# Substitutions in a nanobody against a Streptomyces HicB family protein

The nanobody covered a surface of the Streptomyces HicB family protein where β-strands run alongside a helix. The strands offered backbone hydrogen-bonding groups, while the helix and neighboring loops mixed aliphatic side chains with acidic ones. All structures and binding changes described here came from a computational assessment of predicted interfaces, and none was measured.

Target sequence: MITYKATAERRGPFWVVRVDGLPEGEQNTTQGLTWTEAHENARDLVSLVLGIDDDPAAYAVELLLAEASGRTTPTH

Starting nanobody: EVQLVESGGGLVQAGGFLRLSCELRGSSVSLKVMAWFRQAPGKEREFVAGMDKDALYAEFVKGRFTISRDNAKSTVYLQMSSLKPEDTAIYFCARVLGKLKHVNPEYGAYWGRGTQVTVSS

The two are predicted to dock like this:
């Protein structure tokens, strides 16, 4: 079983989540209103990008708080 | 890799109809929450219609467009009728990551490449 690390940063009303270890050129970022939703959406993103069933036994996502200056993206 | 493949776009006269299709291609991925967005030149991408278990429509398309799905074919449809020139846009299929109500177009969905719809006067 593979565990994908992801980092979450608070941006306005959302947690913005970046998932590590996905193929280059693929979408690696998603969001959630709560930590639980952000985690669920990150799992969903991995399932979509890799084309695999989102079975808990197939892979895991470890969601971590980002080391950040607490900022929104410059363009948002 | 998972792909969203839109089809059914084209050129149509005002008052006409089109049916857009979007197939979610992948070995084990379910549709879950699907949506259609559109983007006209120089404009931001805007929500058109979405479906989890129930359909939700943008106010400007209510009554003219119908979203539906066929889970056995992993396909979502947008039936468009009473088309107007202002409906001209690239129509994007989206697999929503989370809930329709609060989706951020940049981070809230996995996107298809789009299909062009052109409505002539």
């Amino acid at each position: 079983m593979i565990t994908y690390k992801a980092t979450a940063e608070r941006r306005g009303p959302f947690w913005v989540v970046r998932v590590d270890g996905l193929p280059e050129g693929e979408q690696n970022t998603t969001q959630g209103l709560t930590w639980t939703e952000a985690h669920e959406n990150a799992r969903d993103l991995v399932s979509l990008v890799l084309g695999i069933d989102d079975d808990p036994a197939a892979y895991a996502v470890e969601l971590l708080l980002a080391e950040a200056s607490g900022r929104t993206t410059p363009t948002h | 890799e998972v792909q969203l493949v839109e089809s059914g776009g084209g050129l149509v006269q005002a008052g006409g109809f089109l049916r857009l299709s979007c197939e979610l291609r992948g070995s084990s991925v379910s549709l879950k929450v699907m949506a259609w967005f559109r983007q006209a030149p120089g404009k931001e991408r805007e929500f058109v219609a979405g479906m989890d278990k129930d359909a939700l429509y943008a106010e400007f398309v209510k009554g003219r467009f119908t979203i539906s799905r066929d889970n056995a074919k992993s396909t979502v449809y947008l039936q468009m009728s009473s088309l107007k020139p202002e409906d001209t846009a690239i129509y994007f299929c989206a697999r929503v990551l989370g809930k329709l109500k609060h989706v951020n177009p940049e981070y809230g969905a996995y996107w298809g490449r789009g299909t062009q719809v052109t409505v002539s006067s």

Numbering is sequential along each chain and follows no antibody scheme. In the starting model, the binder's Lys32 (CDR1) and Arg95 (CDR3) formed salt bridges with target Asp44, and Lys32 also reached target Asp54. Binder Val2, Val29, Arg95 and Tyr110 surrounded Leu48 on the target helix, while binder Asn104 and Tyr107 lay against the strands.

## Y107Q

With Y107Q in CDR3, predicted target engagement was comparable to that of the starting design, which was retained. The tyrosine had covered target Val16, Thr29, Thr30 and Gln31 and made a backbone hydrogen bond to Thr30, whereas the glutamine only grazed Gln31. The binder shifted, however, and new contacts with target Glu26 and Leu48 may have compensated.

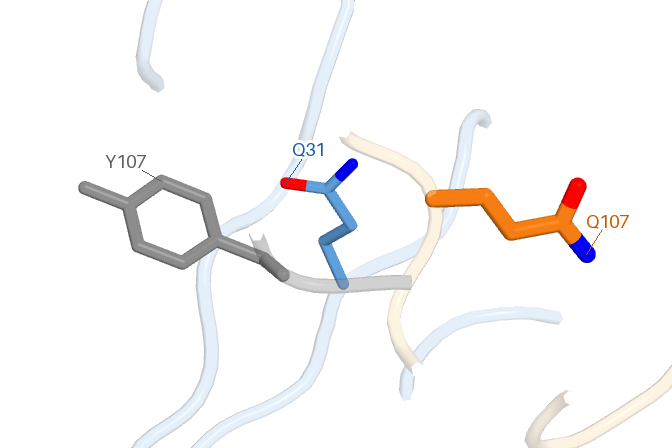
Y107Q near target Gln31, with the old binder overlaid on the new pose (old side chain gray, new one orange, target residues blue). Only one of the repeated predictions is pictured each time, with dashes for its possible hydrogen bonds; a bond that most other predictions lack is treated as absent in the text.

## Y107E and Y110H

Under Y107E and Y110H, predicted affinity went down, and the binder could not be placed reliably. Both CDR3 tyrosines were gone, one from the strands and the other from target Gln27, Leu48 and Val49. Smaller, more polar residues plausibly covered these surfaces less well, but their individual effects could not be separated.

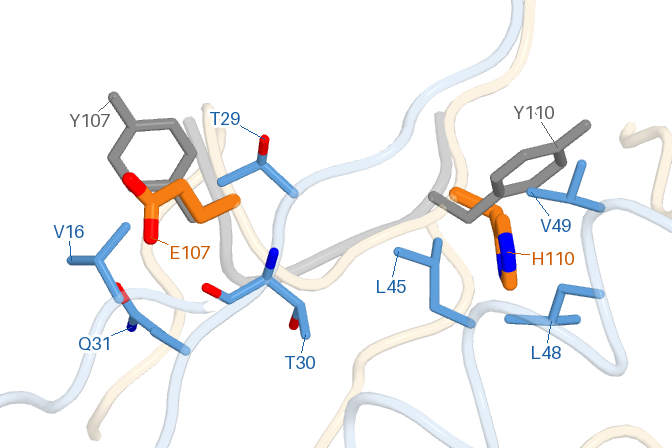
Y107E and Y110H overlaid on the earlier pose, with target residues including Val16, Thr30, Gln31 and Leu48.

## R95Y and Y107R

The affinity of the variant carrying R95Y and Y107R was predicted to sink below that of the starting design. Its pose was uncertain, so I could reason only from the old contacts. A neutral tyrosine could not reproduce binder Arg95's salt bridge to target Asp44, although putting arginine against the strands may also have contributed.

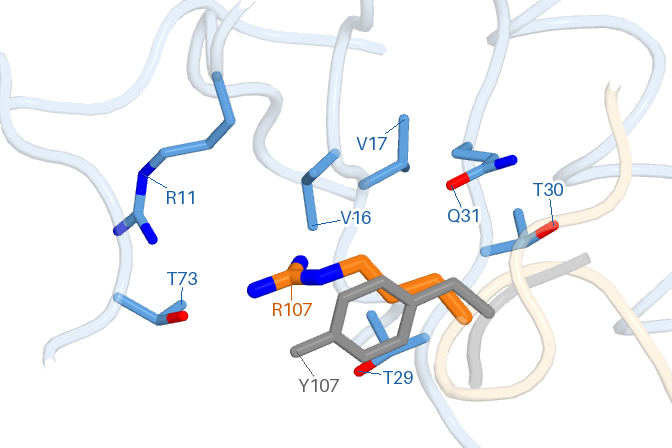
Y107R overlaid on the earlier pose, with target residues including Arg11, Val16, Thr29 and Gln31.

## H102R

Modeling suggested that, upon H102R in CDR3, the binder gained affinity, and this became the best design so far. The histidine had rested against target Leu33, but the arginine found no stable partner. Elsewhere, binder Val2 gained a backbone hydrogen bond to target Glu26, and binder Ser27 engaged target Leu48. Added positive charge may have suited this acidic target, but the local contacts did not explain the gain.

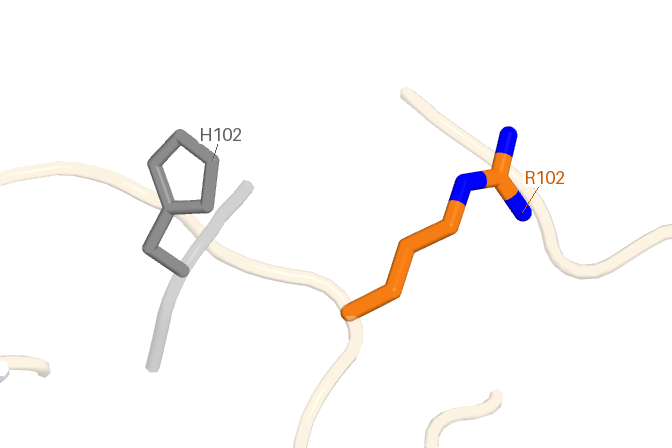
H102R, with the old binder overlaid on the new pose and no target residue near enough to draw.

## S27Y and Y107M

Adding S27Y and Y107M to the H102R design lowered predicted affinity sharply and left no dependable pose. Ser27 in CDR1 had sat against target Leu48 and hydrogen-bonded to its backbone, so a bulky ring may not have fitted. The binder also lost its aromatic cover over the strands, and neither substitution could be blamed alone.

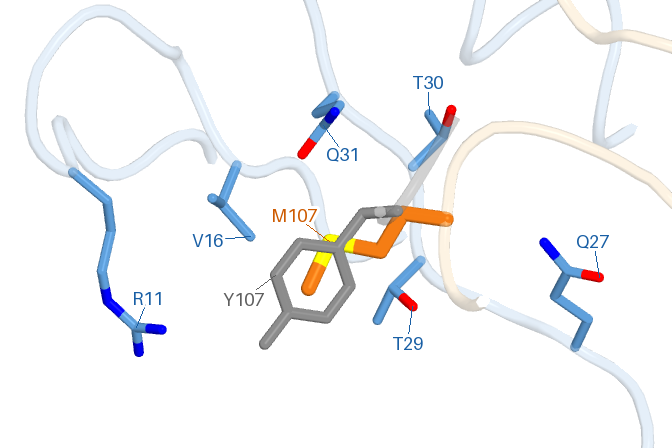
Y107M with target Arg11, Val16, Gln27, Thr29, Thr30 and Gln31.

## S28H

With S28H in CDR1, predicted engagement was reduced relative to the best design so far. The serine had hydrogen-bonded to the backbone of target Gly51, in the loop after the helix, whereas histidine only brushed target Gly51 and Asp53. Losing that bond with little in its place may have been the cost.

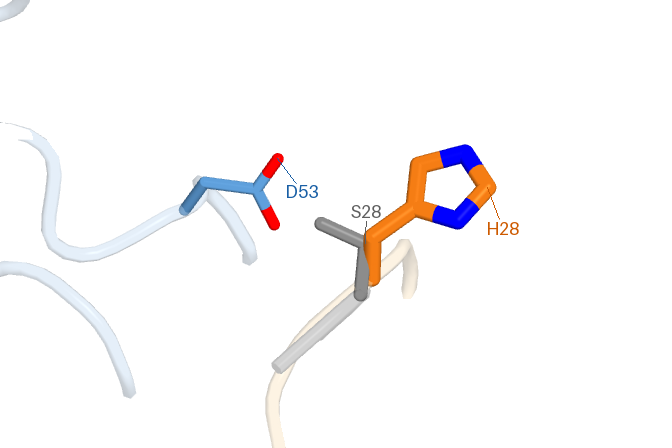
S28H near target Asp53, with the old binder overlaid on the new pose.

## A109G

Under A109G in CDR3, computed affinity went down. The backbone hydrogen bond to target Gln27 survived, although binder Val2 and Ser27 lost the contacts that had appeared with H102R. Glycine allows many more backbone conformations than alanine, so I suspected that the loop had become more costly to order.

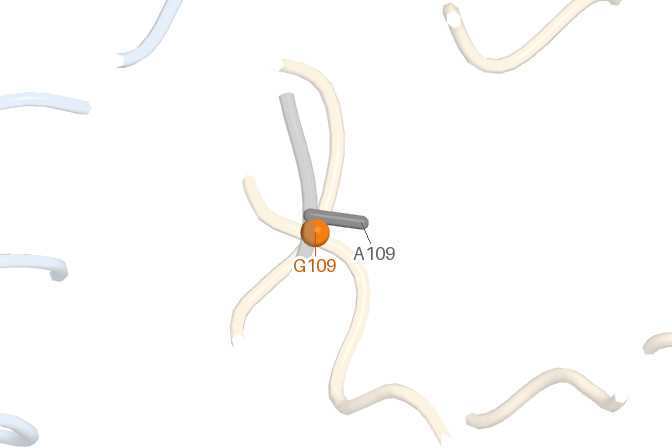
A109G, with no target residue near enough to draw.

## V29I

The V29I variant's affinity was predicted to fall below that of the H102R design. In CDR1, the valine had nestled against target Leu48, Gly51 and Ile52, and isoleucine kept only the first two. The same Val2 and Ser27 contacts disappeared from the binder again. A larger β-branched side chain may have fitted awkwardly at the end of the helix.

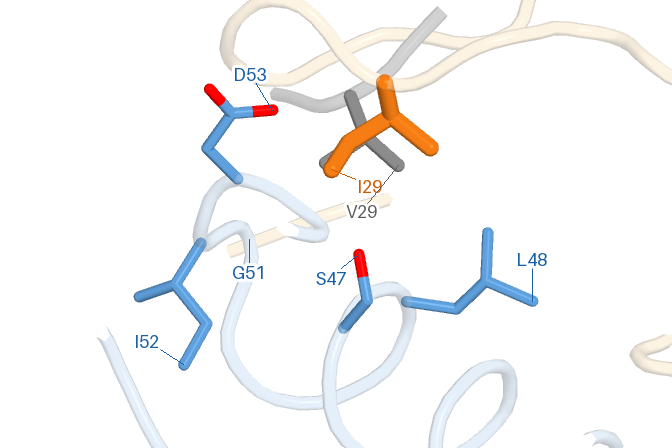
V29I with target Ser47, Leu48, Gly51, Ile52 and Asp53.

## A109Y

Modeling suggested that, upon A109Y, the binder gained a great deal of affinity, and the substitution was carried forward with H102R. The tyrosine kept the backbone hydrogen bond to target Gln27 and added no contact of its own. Elsewhere in CDR3, Leu97 gained a backbone hydrogen bond to target Gln31, binder Val103 settled against that same residue, and binder Arg102 reached target Leu33.

The order of glycine, alanine and tyrosine suggested that bulk here supported a favorable loop conformation. The binder's recently acquired Val2 and Ser27 contacts vanished here too, so their loss was a weak explanation for the preceding declines.

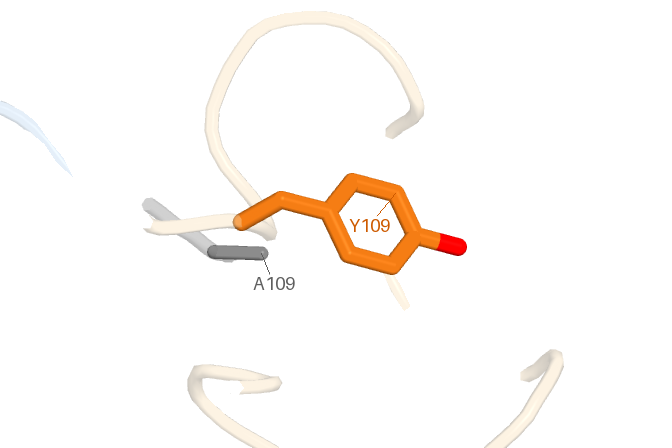
A109Y, with no target residue within drawing distance.

## V103D

V103D in CDR3 lowered predicted affinity far below that of the new best design so far. The valine had leaned on target Gln31, whereas aspartate made no lasting contact. Binder Leu97 also lost its bond to Gln31, and binder Arg102 and Asn104 left target Leu33 and Phe14, respectively. A carboxylate is costly to desolvate, and it may have drawn this stretch away from the strands.

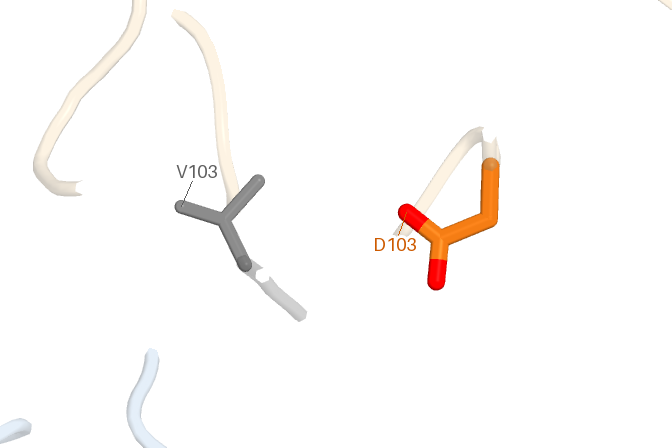
V103D, with the old binder overlaid on the new pose and no target residue near enough to draw.

## L97T

With L97T in CDR3, predicted engagement was greatly reduced. The leucine had contacted target Leu45 and made backbone hydrogen bonds to target Gln31 and Asn41, linking strand and helix. Threonine kept the Leu45 contact but traded both bonds for one to target Thr30, which lost its bond to binder Tyr107. The short, polar side chain apparently could not hold the loop in the same register, despite new contacts elsewhere.

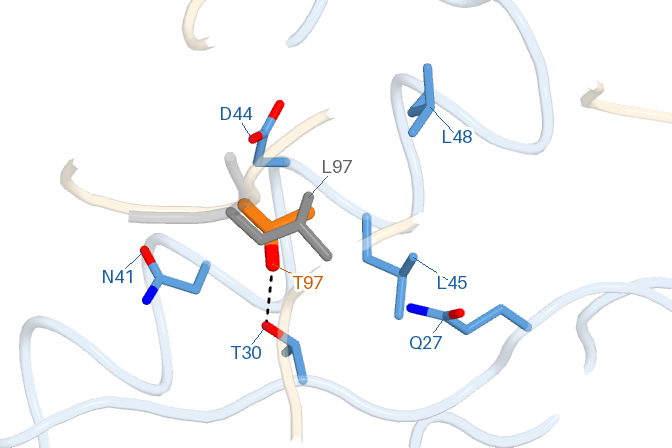
L97T with target Gln27, Thr30, Asn41, Asp44, Leu45 and Leu48.

## K99P and Y109A

Under K99P and Y109A, both in CDR3, predicted affinity went down steeply. Proline touched target Glu37, where lysine had made no steady contact, and alanine kept the backbone bond to target Gln27. However, binder Leu97 and Val103 lost the contacts with target Gln31 that had arrived with A109Y. That earlier single substitution made the reversion a likely contributor, while the proline's share remained unknown.

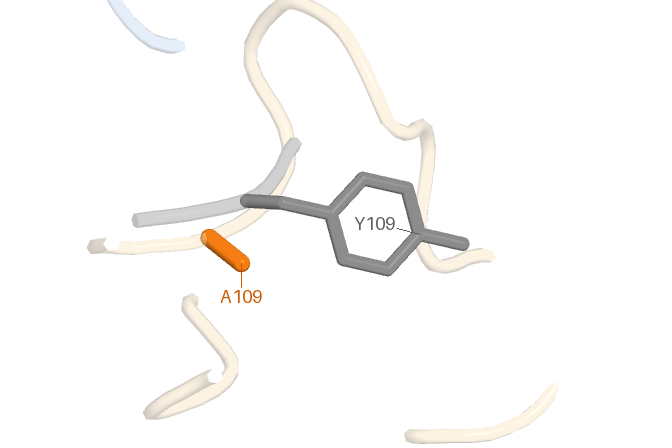
Y109A, with no target residue near enough to draw.

## Y110G

The Y110G variant's affinity was predicted to sink far below that of the best design so far, and no reliable pose emerged. This CDR3 tyrosine had lain against target Gln27 and Leu48. Glycine removed the whole side chain and presumably loosened the backbone, so both packing and loop shape may have suffered.

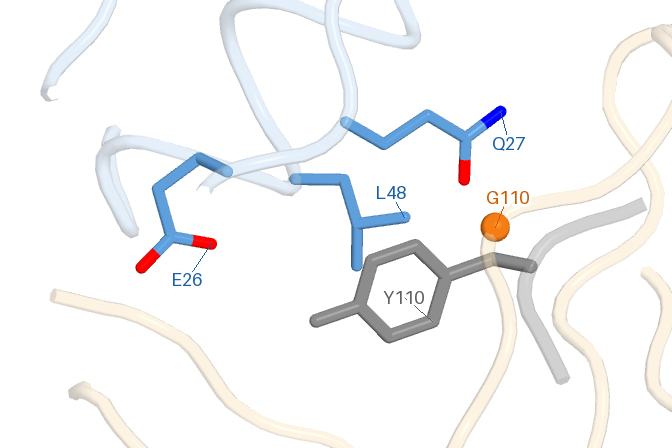
Y110G with target Glu26, Gln27 and Leu48.

## V103I

Modeling suggested that, upon V103I, the binder lost affinity. Valine's close contact with target Gln31 gave way to glancing contacts with target Phe14 and Gln31, and a new salt bridge from binder Lys99 to target Glu37 did not make up for it. Taken with V103D, this suggested a preference for a side chain both nonpolar and compact.

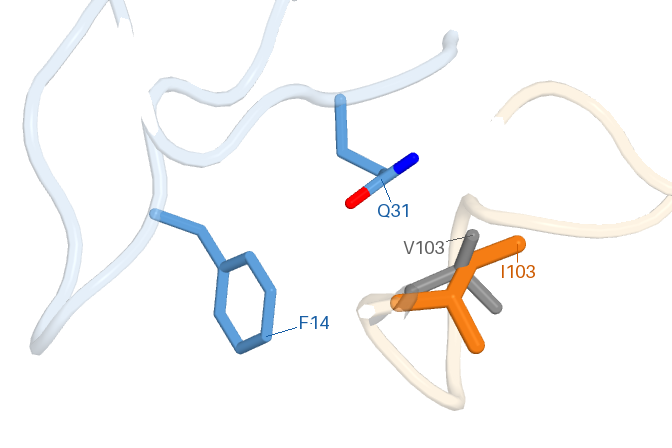
V103I with target Phe14 and Gln31.

## S28Y and V29M

Together, S28Y and V29M in CDR1 raised predicted affinity, and both were carried forward. Binder position 28 stayed peripheral, exchanging a faint contact with target Gly51 for one with Asp53. Methionine lay against target Ser47 and Leu48, giving up valine's contacts with Gly51 and Ile52. Binder Val2 gained a main-chain hydrogen bond with target Leu48, binder Leu24 left that residue, and binder Lys99 paired with target Glu37.

Flexible, unbranched methionine may have fitted the helix end better than isoleucine had, but neither substitution was tried alone.

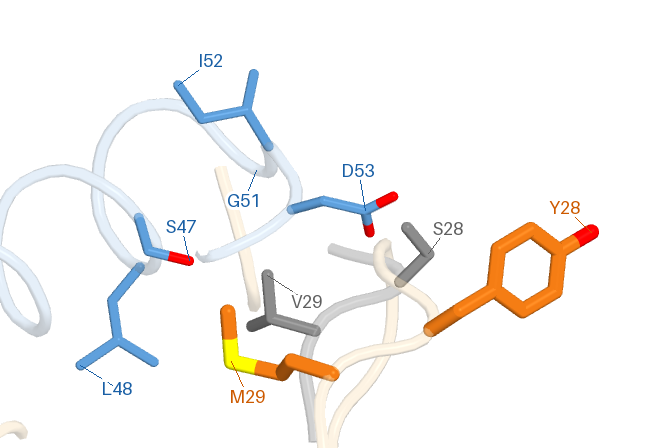
S28Y and V29M with target Ser47, Leu48, Gly51, Ile52 and Asp53.

## R102I and N104L

With R102I and N104L in CDR3, predicted engagement was reduced relative to the best design so far. Isoleucine still met target Leu33, and leucine preserved the packing against target Phe14 and Gln31 as well as the backbone bond to Gln31. The contacts therefore did not explain the decline, which could have come from either substitution.

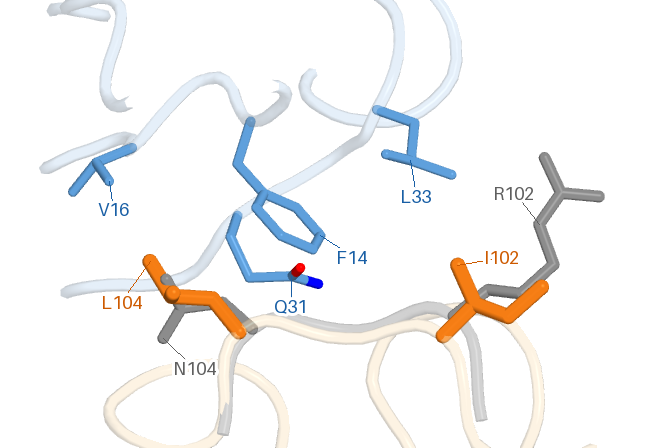
R102I and N104L with target Phe14, Val16, Gln31 and Leu33.

## The final design: S28Y, V29M, H102R and A109Y

The best design overall carried these four substitutions. It was predicted to bind far better than the starting nanobody, and its interface was modeled with confidence.

Final sequence: EVQLVESGGGLVQAGGFLRLSCELRGSYMSLKVMAWFRQAPGKEREFVAGMDKDALYAEFVKGRFTISRDNAKSTVYLQMSSLKPEDTAIYFCARVLGKLKRVNPEYGYYWGRGTQVTVSS

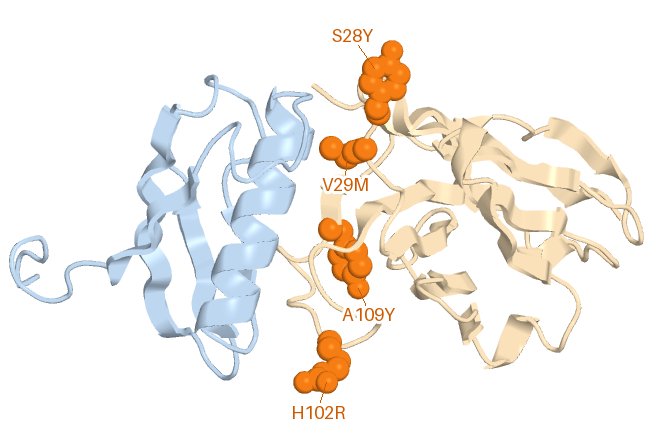
The final complex, with the target pale blue, the binder pale orange and the side chains that differ from the start as orange spheres.

## What the predictions favored

On the target helix, the predictions favored enclosing Leu48 and pairing the nearby acids with positive charges. Binder Val2, Met29, Arg95 and Tyr110 provided the enclosure, with Met29 supported only in combination with Tyr28. Binder Lys32, Arg95 and Lys99 between them paired with target Asp44, Asp54 and Glu37.

Toward the strands, they favored a CDR3 held close to target Gln31, with leucine at binder position 97, compact valine at 103 and tyrosine at 109, the last apparently acting indirectly. Arginine was preferred to histidine at 102, and binder Arg102 with Asn104 outperformed an aliphatic pair. Binder Tyr107 made broad contacts, yet glutamine was tolerated there in the starting design.

The predictions argued against glycine at binder positions 109 and 110, threonine at 97, aspartate at 103, histidine at 28, and even the modest step from valine to isoleucine at 29 or 103. They also disfavored every tested pairing of a Tyr107 substitution with a change at binder position 27, 95 or 110, each of which altered the hold on strands and helix at once.